Reading a minibinder interface with a sporulation protein

A phenylalanine ends the target chain, offering an aromatic ring beside a helix rich in glutamates. The target is a sporulation protein from the Terrabacteria group, possibly one domain of it, and the binder is a 90-residue minibinder. Binding was never measured: every structure and outcome here is computed.

Target: MMKTMDQTLGYLRETLSNYTEDHSEGRNLYKKLKEGAYTSEASFVRDLNQREIHFLNHMLPKEINYAKEEQDEKRAHELNEVFELLF

Starting binder: SYDKLKNFSPEAQKKAYELLELVREFQETFSEEVIRRMKSVNRIIRRGLEQDNGDAESVNALIDAIIAEAKKVLPPEEFEYMRKRLAEIQ

A model of the two together, with the target as the first chain:
């Protein structure tokens, strides 16, 4: 019955690992992804509070643009899948 | 996230915040499959609320566009629920 992290959330977790020292929301989100058994970005976003949503809304456009500048199309796509669910 | 809403007219701001509250409710209520199908609707919402200087008529037109897209992509029960709730804003 072990749940595995999907590919989208794997990219998000890797990106968040760079935001754990100076941002409490980054630490909290990274911990949620490491400890949670989320199977999809939809289930993950459903579990976020307003501060976490606000943090991701600022972080993700920057990281998506950075991925595009590095021509990492897969990472840009996967991070954008999370971004499209944030309201 | 929607910093430009402060430039909307007061009536438009009220409608926009009601819309955002409904979208969050839909994402808490609908199944993960329906939420994934909503992504095209979400793009319409985001683009419409990131314009400058919206008025109530532009938000009503945005709601019409949301309903049209939702009809294309959502199952009938969720579409009808969304349509009814959005009509209350207009």

Each design edits the incumbent, the best binder so far, and is compared with it. Residues belong to the binder unless assigned to the target.

1. What follows from E to D at position 28, K to S at position 39 and R to M at position 46? Prediction: the design scores far below the start. The model cannot place it reliably. K39 had formed salt bridges with target E41 and E81, and R46 had hydrogen-bonded to the backbone of target F83 and L86. Either loss could matter.

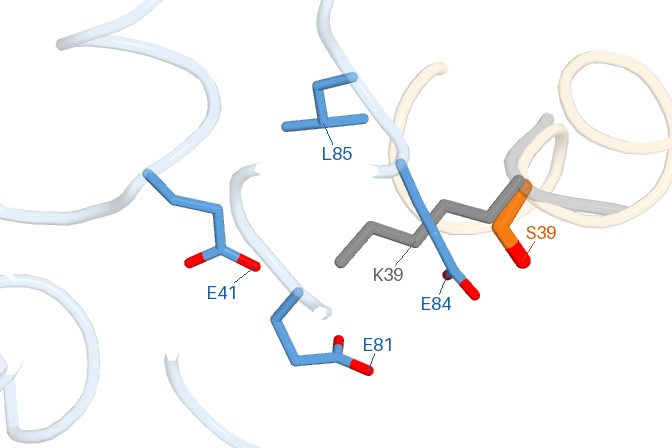
K to S at position 39, overlaid on the earlier pose, with the old side chain gray, the new one orange and target E41, E81, E84 and L85 blue. Throughout, dashed lines are the polar contacts of just the one model drawn; some don't hold up in repeat predictions, and the text doesn't count them.

2. What about V to M at position 23, R to L at position 36 and I to L at position 45? Prediction: the modelled interaction gets much stronger, and this becomes the incumbent. Positions 23 and 45 still meet target F87. Where R36 only grazed target S40, L36 rests against target E41, A42 and L85. Better packing is plausible, but no single edit can take the credit.

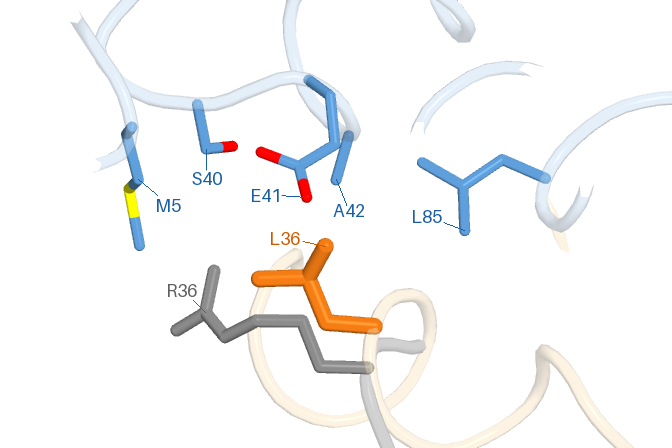
R to L at position 36, beside target S40, E41, A42 and L85.

3. How do Y to R at position 2, E to Q at position 32 and R to E at position 46 fare? Prediction: binding is far less likely, by the model. No dependable arrangement emerges. Y2 had touched target F87, E32 had hydrogen-bonded to target T39 and S40, and glutamate cannot donate the hydrogen bonds R46 made.

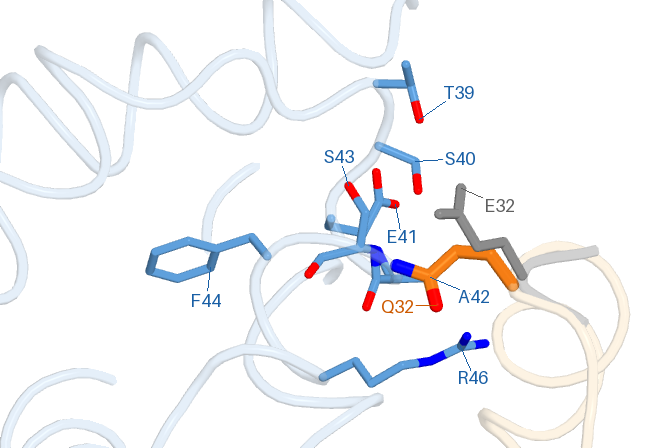
E to Q at position 32, overlaid on the earlier pose near target T39, S40, A42 and S43.

4. What does L to E at position 36 do? Prediction: the design scores about level, and L36 stays. The glutamate sits near acidic target E41 and E81, and K39 loses its bridge to target E41. The contacts do not explain why this costs so little.

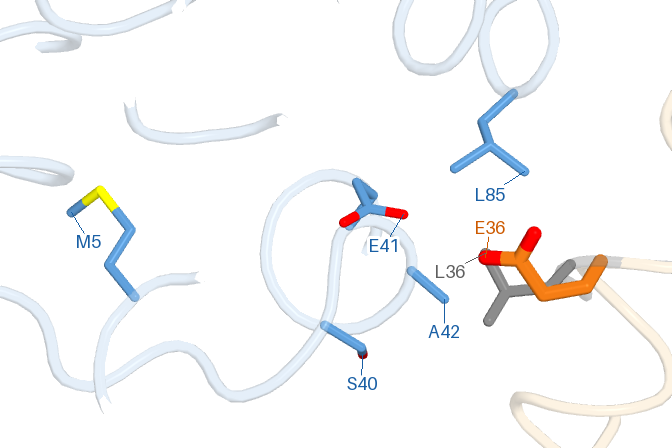
L to E at position 36, near target E41, A42 and L85.

5. And R to H at position 46? Prediction: the modelled interaction gets much weaker. The binder has no reliable placement. Histidine is probably too short to reach from helix 3 to the backbone of target F83 and L86, as arginine does.

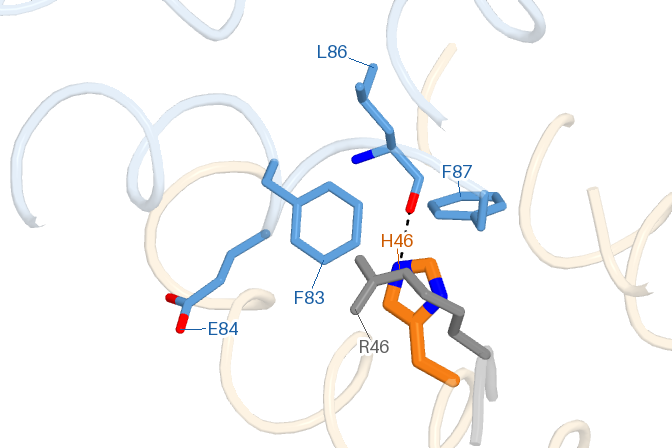
R to H at position 46, with target F83, E84, L86 and F87.

6. How does Q to K at position 27 compare? Prediction: it scores far below the incumbent. This helix 2 position keeps its hydrogen bond to the backbone of target L85 and adds one to target F87, but Y2 leaves that ring and E32 loses target S40. An extra bond may not repay the cost of partly burying a charge.

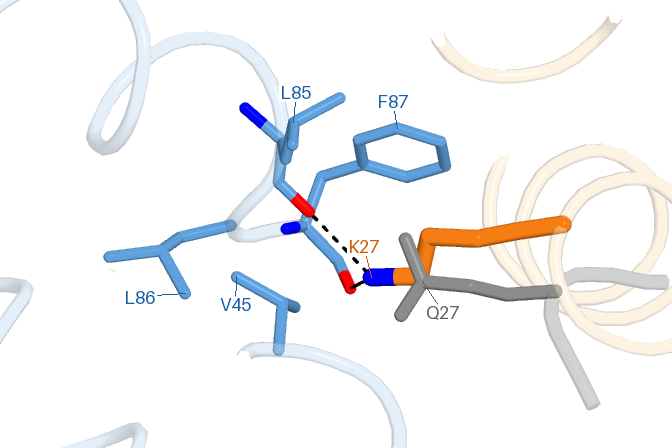
Q to K at position 27, beside target V45, L85, L86 and F87.

7. What about Q to M at position 27? Prediction: binding is about as likely, by the model, and Q27 stays. Methionine lies against target L85 and F87, suggesting that nonpolar contact can replace glutamine's side-chain hydrogen bond.

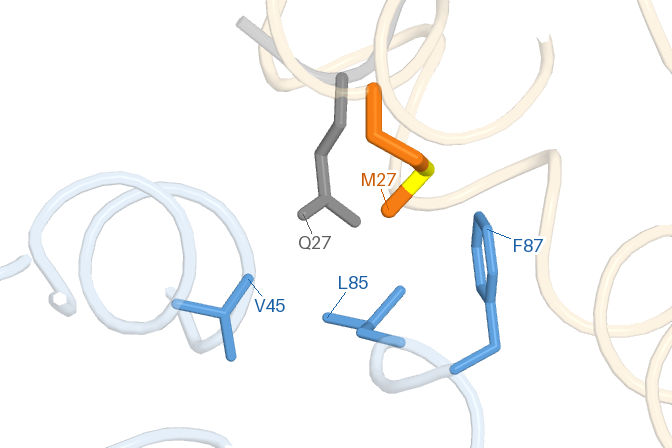
Q to M at position 27, beside target V45, L85 and F87.

8. What comes of E to H at position 32? Prediction: the modelled interaction gets weaker. Histidine still touches target A42 and S43 but loses the hydrogen bonds to target T39 and S40. A carboxylate seems better suited to this hydroxyl-bearing pair.

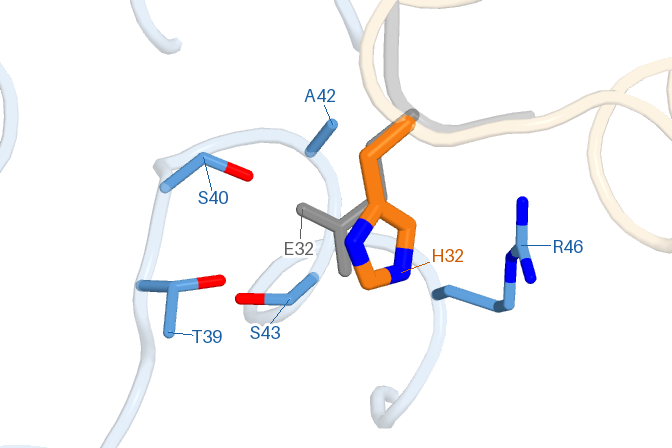
E to H at position 32, with target T39, S40, A42 and S43.

9. How about L to P at position 20, E to A at position 28 and R to H at position 43? Prediction: the design scores below the incumbent. Position 43 trades its salt bridge with target E84 for a hydrogen bond. The other two hardly reach the target, but proline may disturb helix 2, so the cause is unresolved.

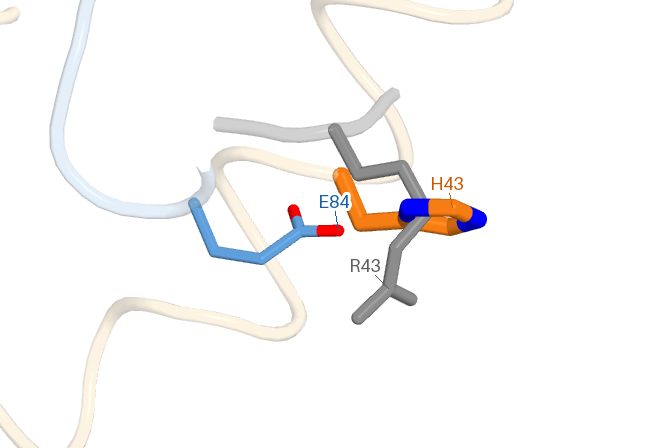
R to H at position 43, next to target E84.

10. What happens with K to I at position 39? Prediction: the design is less likely to bind, by the model. Isoleucine preserves contact with target E84 and L85 but cannot form salt bridges with target E41 and E81. The positive charge appears useful here.

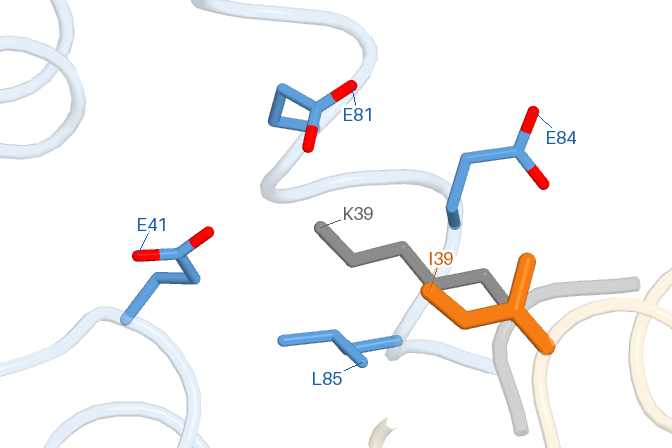
K to I at position 39, among target E41, E81, E84 and L85.

11. What does V to S at position 34 bring? Prediction: the design scores above the incumbent and replaces it. Neither residue steadily touches the target from this helix 3 position. Elsewhere, R24 leaves target F87 and gains hydrogen bonds to the backbone of target V45 and R46, while L20 meets target F87. The effect is presumably indirect.

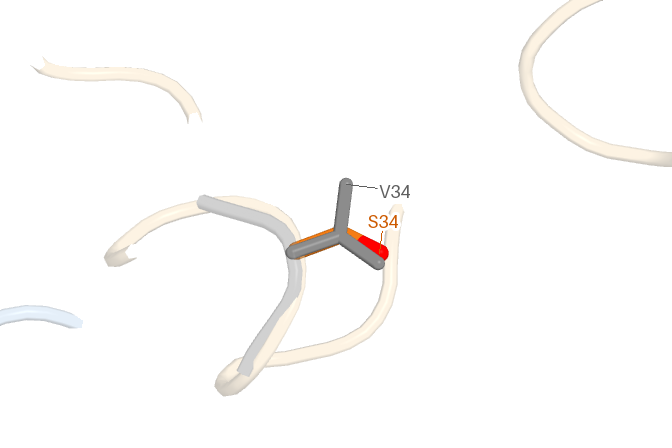
V to S at position 34, with no target residue close enough to draw.

12. And R to V at position 24? Prediction: the modelled interaction weakens. Arginine had reached from helix 2 to hydrogen-bond with the backbone of target V45, R46 and L48 and lean on target I53. Valine touches only target F87, apparently a poor exchange.

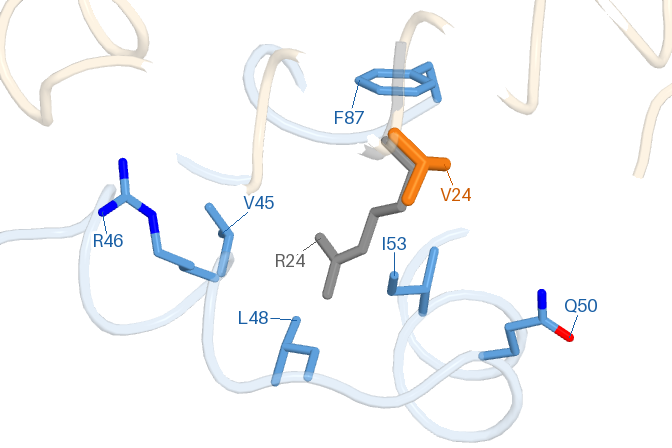
R to V at position 24, with target V45, R46, L48, I53 and F87.

13. How does L to Y at position 36 fare? Prediction: binding is more likely, by the model, and the edit is carried forward. Tyrosine keeps the contacts with target E41, A42 and L85 while adding hydrogen bonds to the first two. Its hydroxyl probably supplies what leucine lacks.

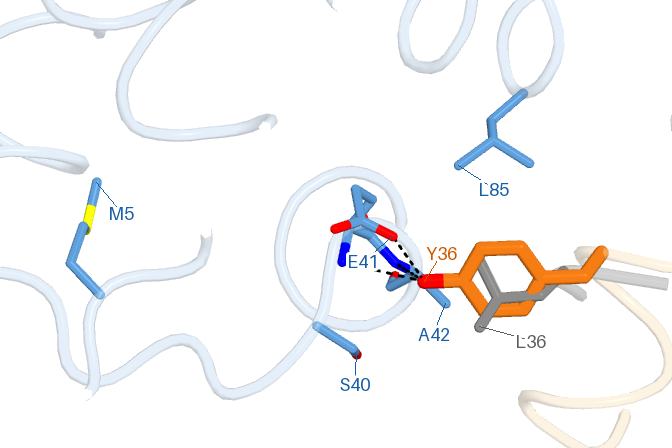
L to Y at position 36, near target E41, A42 and L85.

14. What follows from K to N at position 39? Prediction: the design scores far below the incumbent. The model finds no convincing placement. Short, neutral asparagine probably sacrifices both the salt bridge to target E81 and the contact with target E84 and L85 that isoleucine preserved.

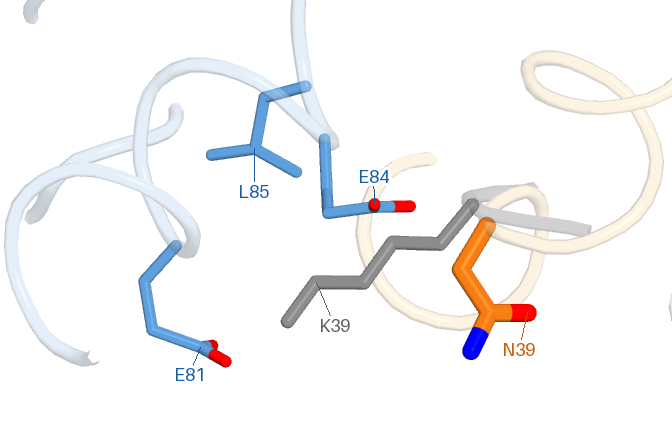
K to N at position 39, overlaid on the earlier pose near target E81, E84 and L85.

15. What about Y to M at position 36, N to K at position 42 and R to K at position 43? Prediction: the modelled interaction gets much weaker. Position 36 loses its hydrogen bonds, and position 43 its salt bridge to target E84. Position 42 shifts its backbone bonding from target E84 to target F83 and L86. These effects cannot be separated.

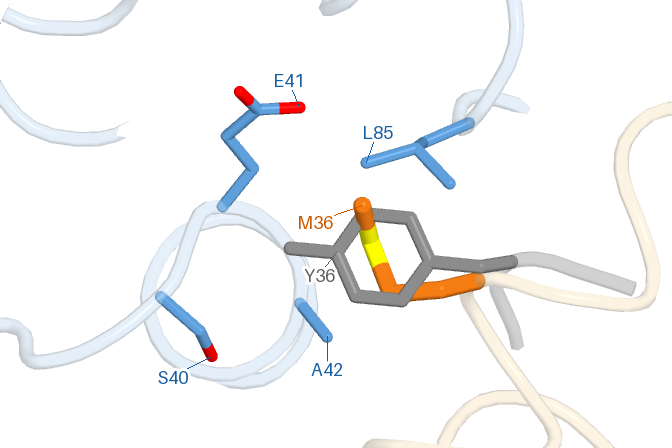
Y to M at position 36, beside target S40, E41, A42 and L85.

16. How does Y to E at position 36 compare? Prediction: it scores below the incumbent. Glutamate still touches target L85 but puts a like charge near target E41. Since it roughly matched leucine earlier, losing tyrosine's hydrogen bonds is the likelier cost.

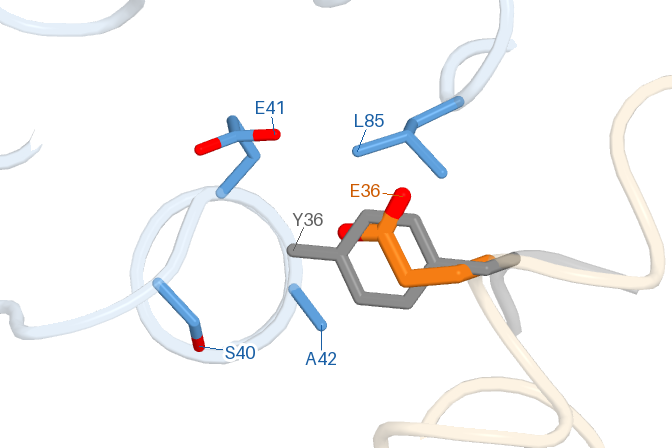
Y to E at position 36, with target S40, E41, A42 and L85.

17. What does I to R at position 35 do? Prediction: binding is far less likely, by the model. Isoleucine had rested against target A42. Arginine adds a hydrogen bond there but approaches the positive target R46, and R24 exchanges its backbone partners for target Q50. Repulsion may be shifting the interface.

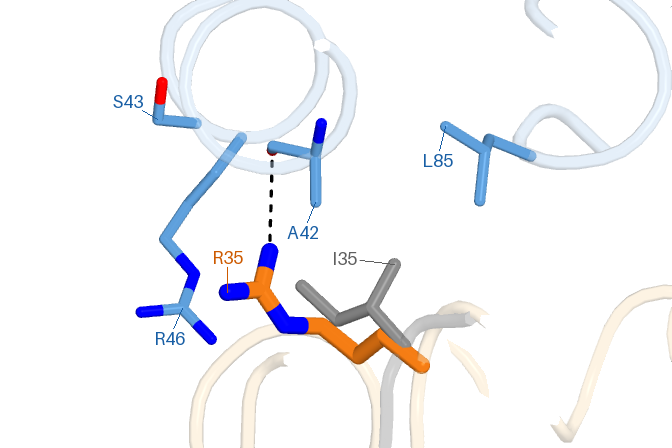
I to R at position 35, near target A42, S43, R46 and L85.

18. What comes of Y to E at position 2, I to L at position 35 and N to R at position 42? Prediction: the modelled interaction weakens greatly. Position 2 releases target F87, and position 35 moves from target A42 to target R46. R42 makes broader contact with the target's tail, which could crowd it, but no edit is isolated.

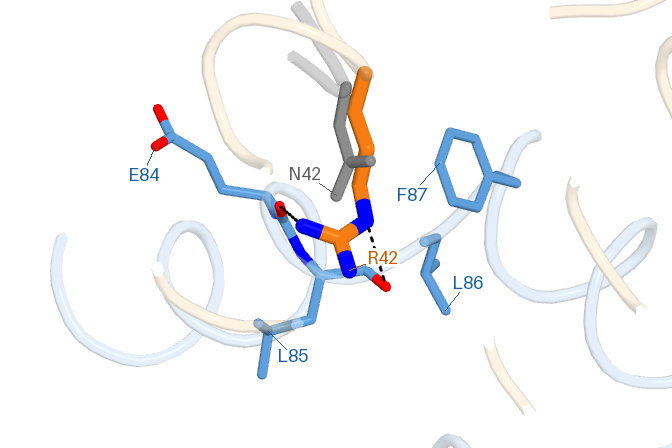
N to R at position 42, along target E84, L85, L86 and F87.

19. What happens with E to K at position 28? Prediction: the design scores about level, and E28 stays. Either side chain only brushes target R46, which may be why reversing the charge matters little.

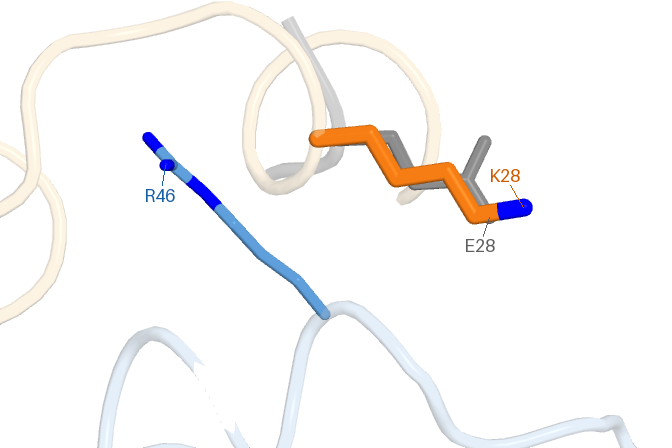
E to K at position 28, next to target R46.

Design 13 is the best overall, with a confidently modelled interface, and it scores far above the start. It carries V to M at position 23, V to S at position 34, R to Y at position 36 and I to L at position 45.

Final binder: SYDKLKNFSPEAQKKAYELLELMREFQETFSEESIYRMKSVNRILRRGLEQDNGDAESVNALIDAIIAEAKKVLPPEEFEYMRKRLAEIQ

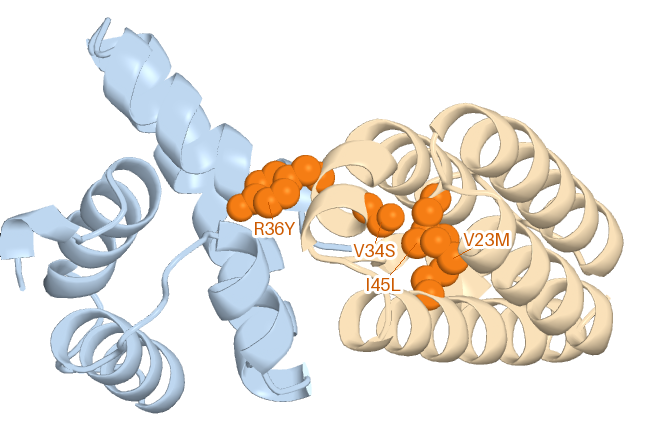
The whole final complex, with the target pale blue, the binder pale orange and side chains that differ from the start as orange spheres.

The predictions favor surrounding target F87 with largely nonpolar side chains, here Y2, M23 and L45, and an uncharged glutamine or methionine at position 27. They favor arginines at positions 24 and 46 to reach the target's backbone, which N42 also bonds, and positive K39 and R43 opposite target E81 and E84, although positions 42 and 43 are never edited alone. Around target S40 to A42, they prefer glutamate at position 32, isoleucine at 35 and tyrosine at 36, supported indirectly by serine at 34. They argue against positive charge at positions 27 and 35, and against shorter, neutral side chains at 24, 39 and 46.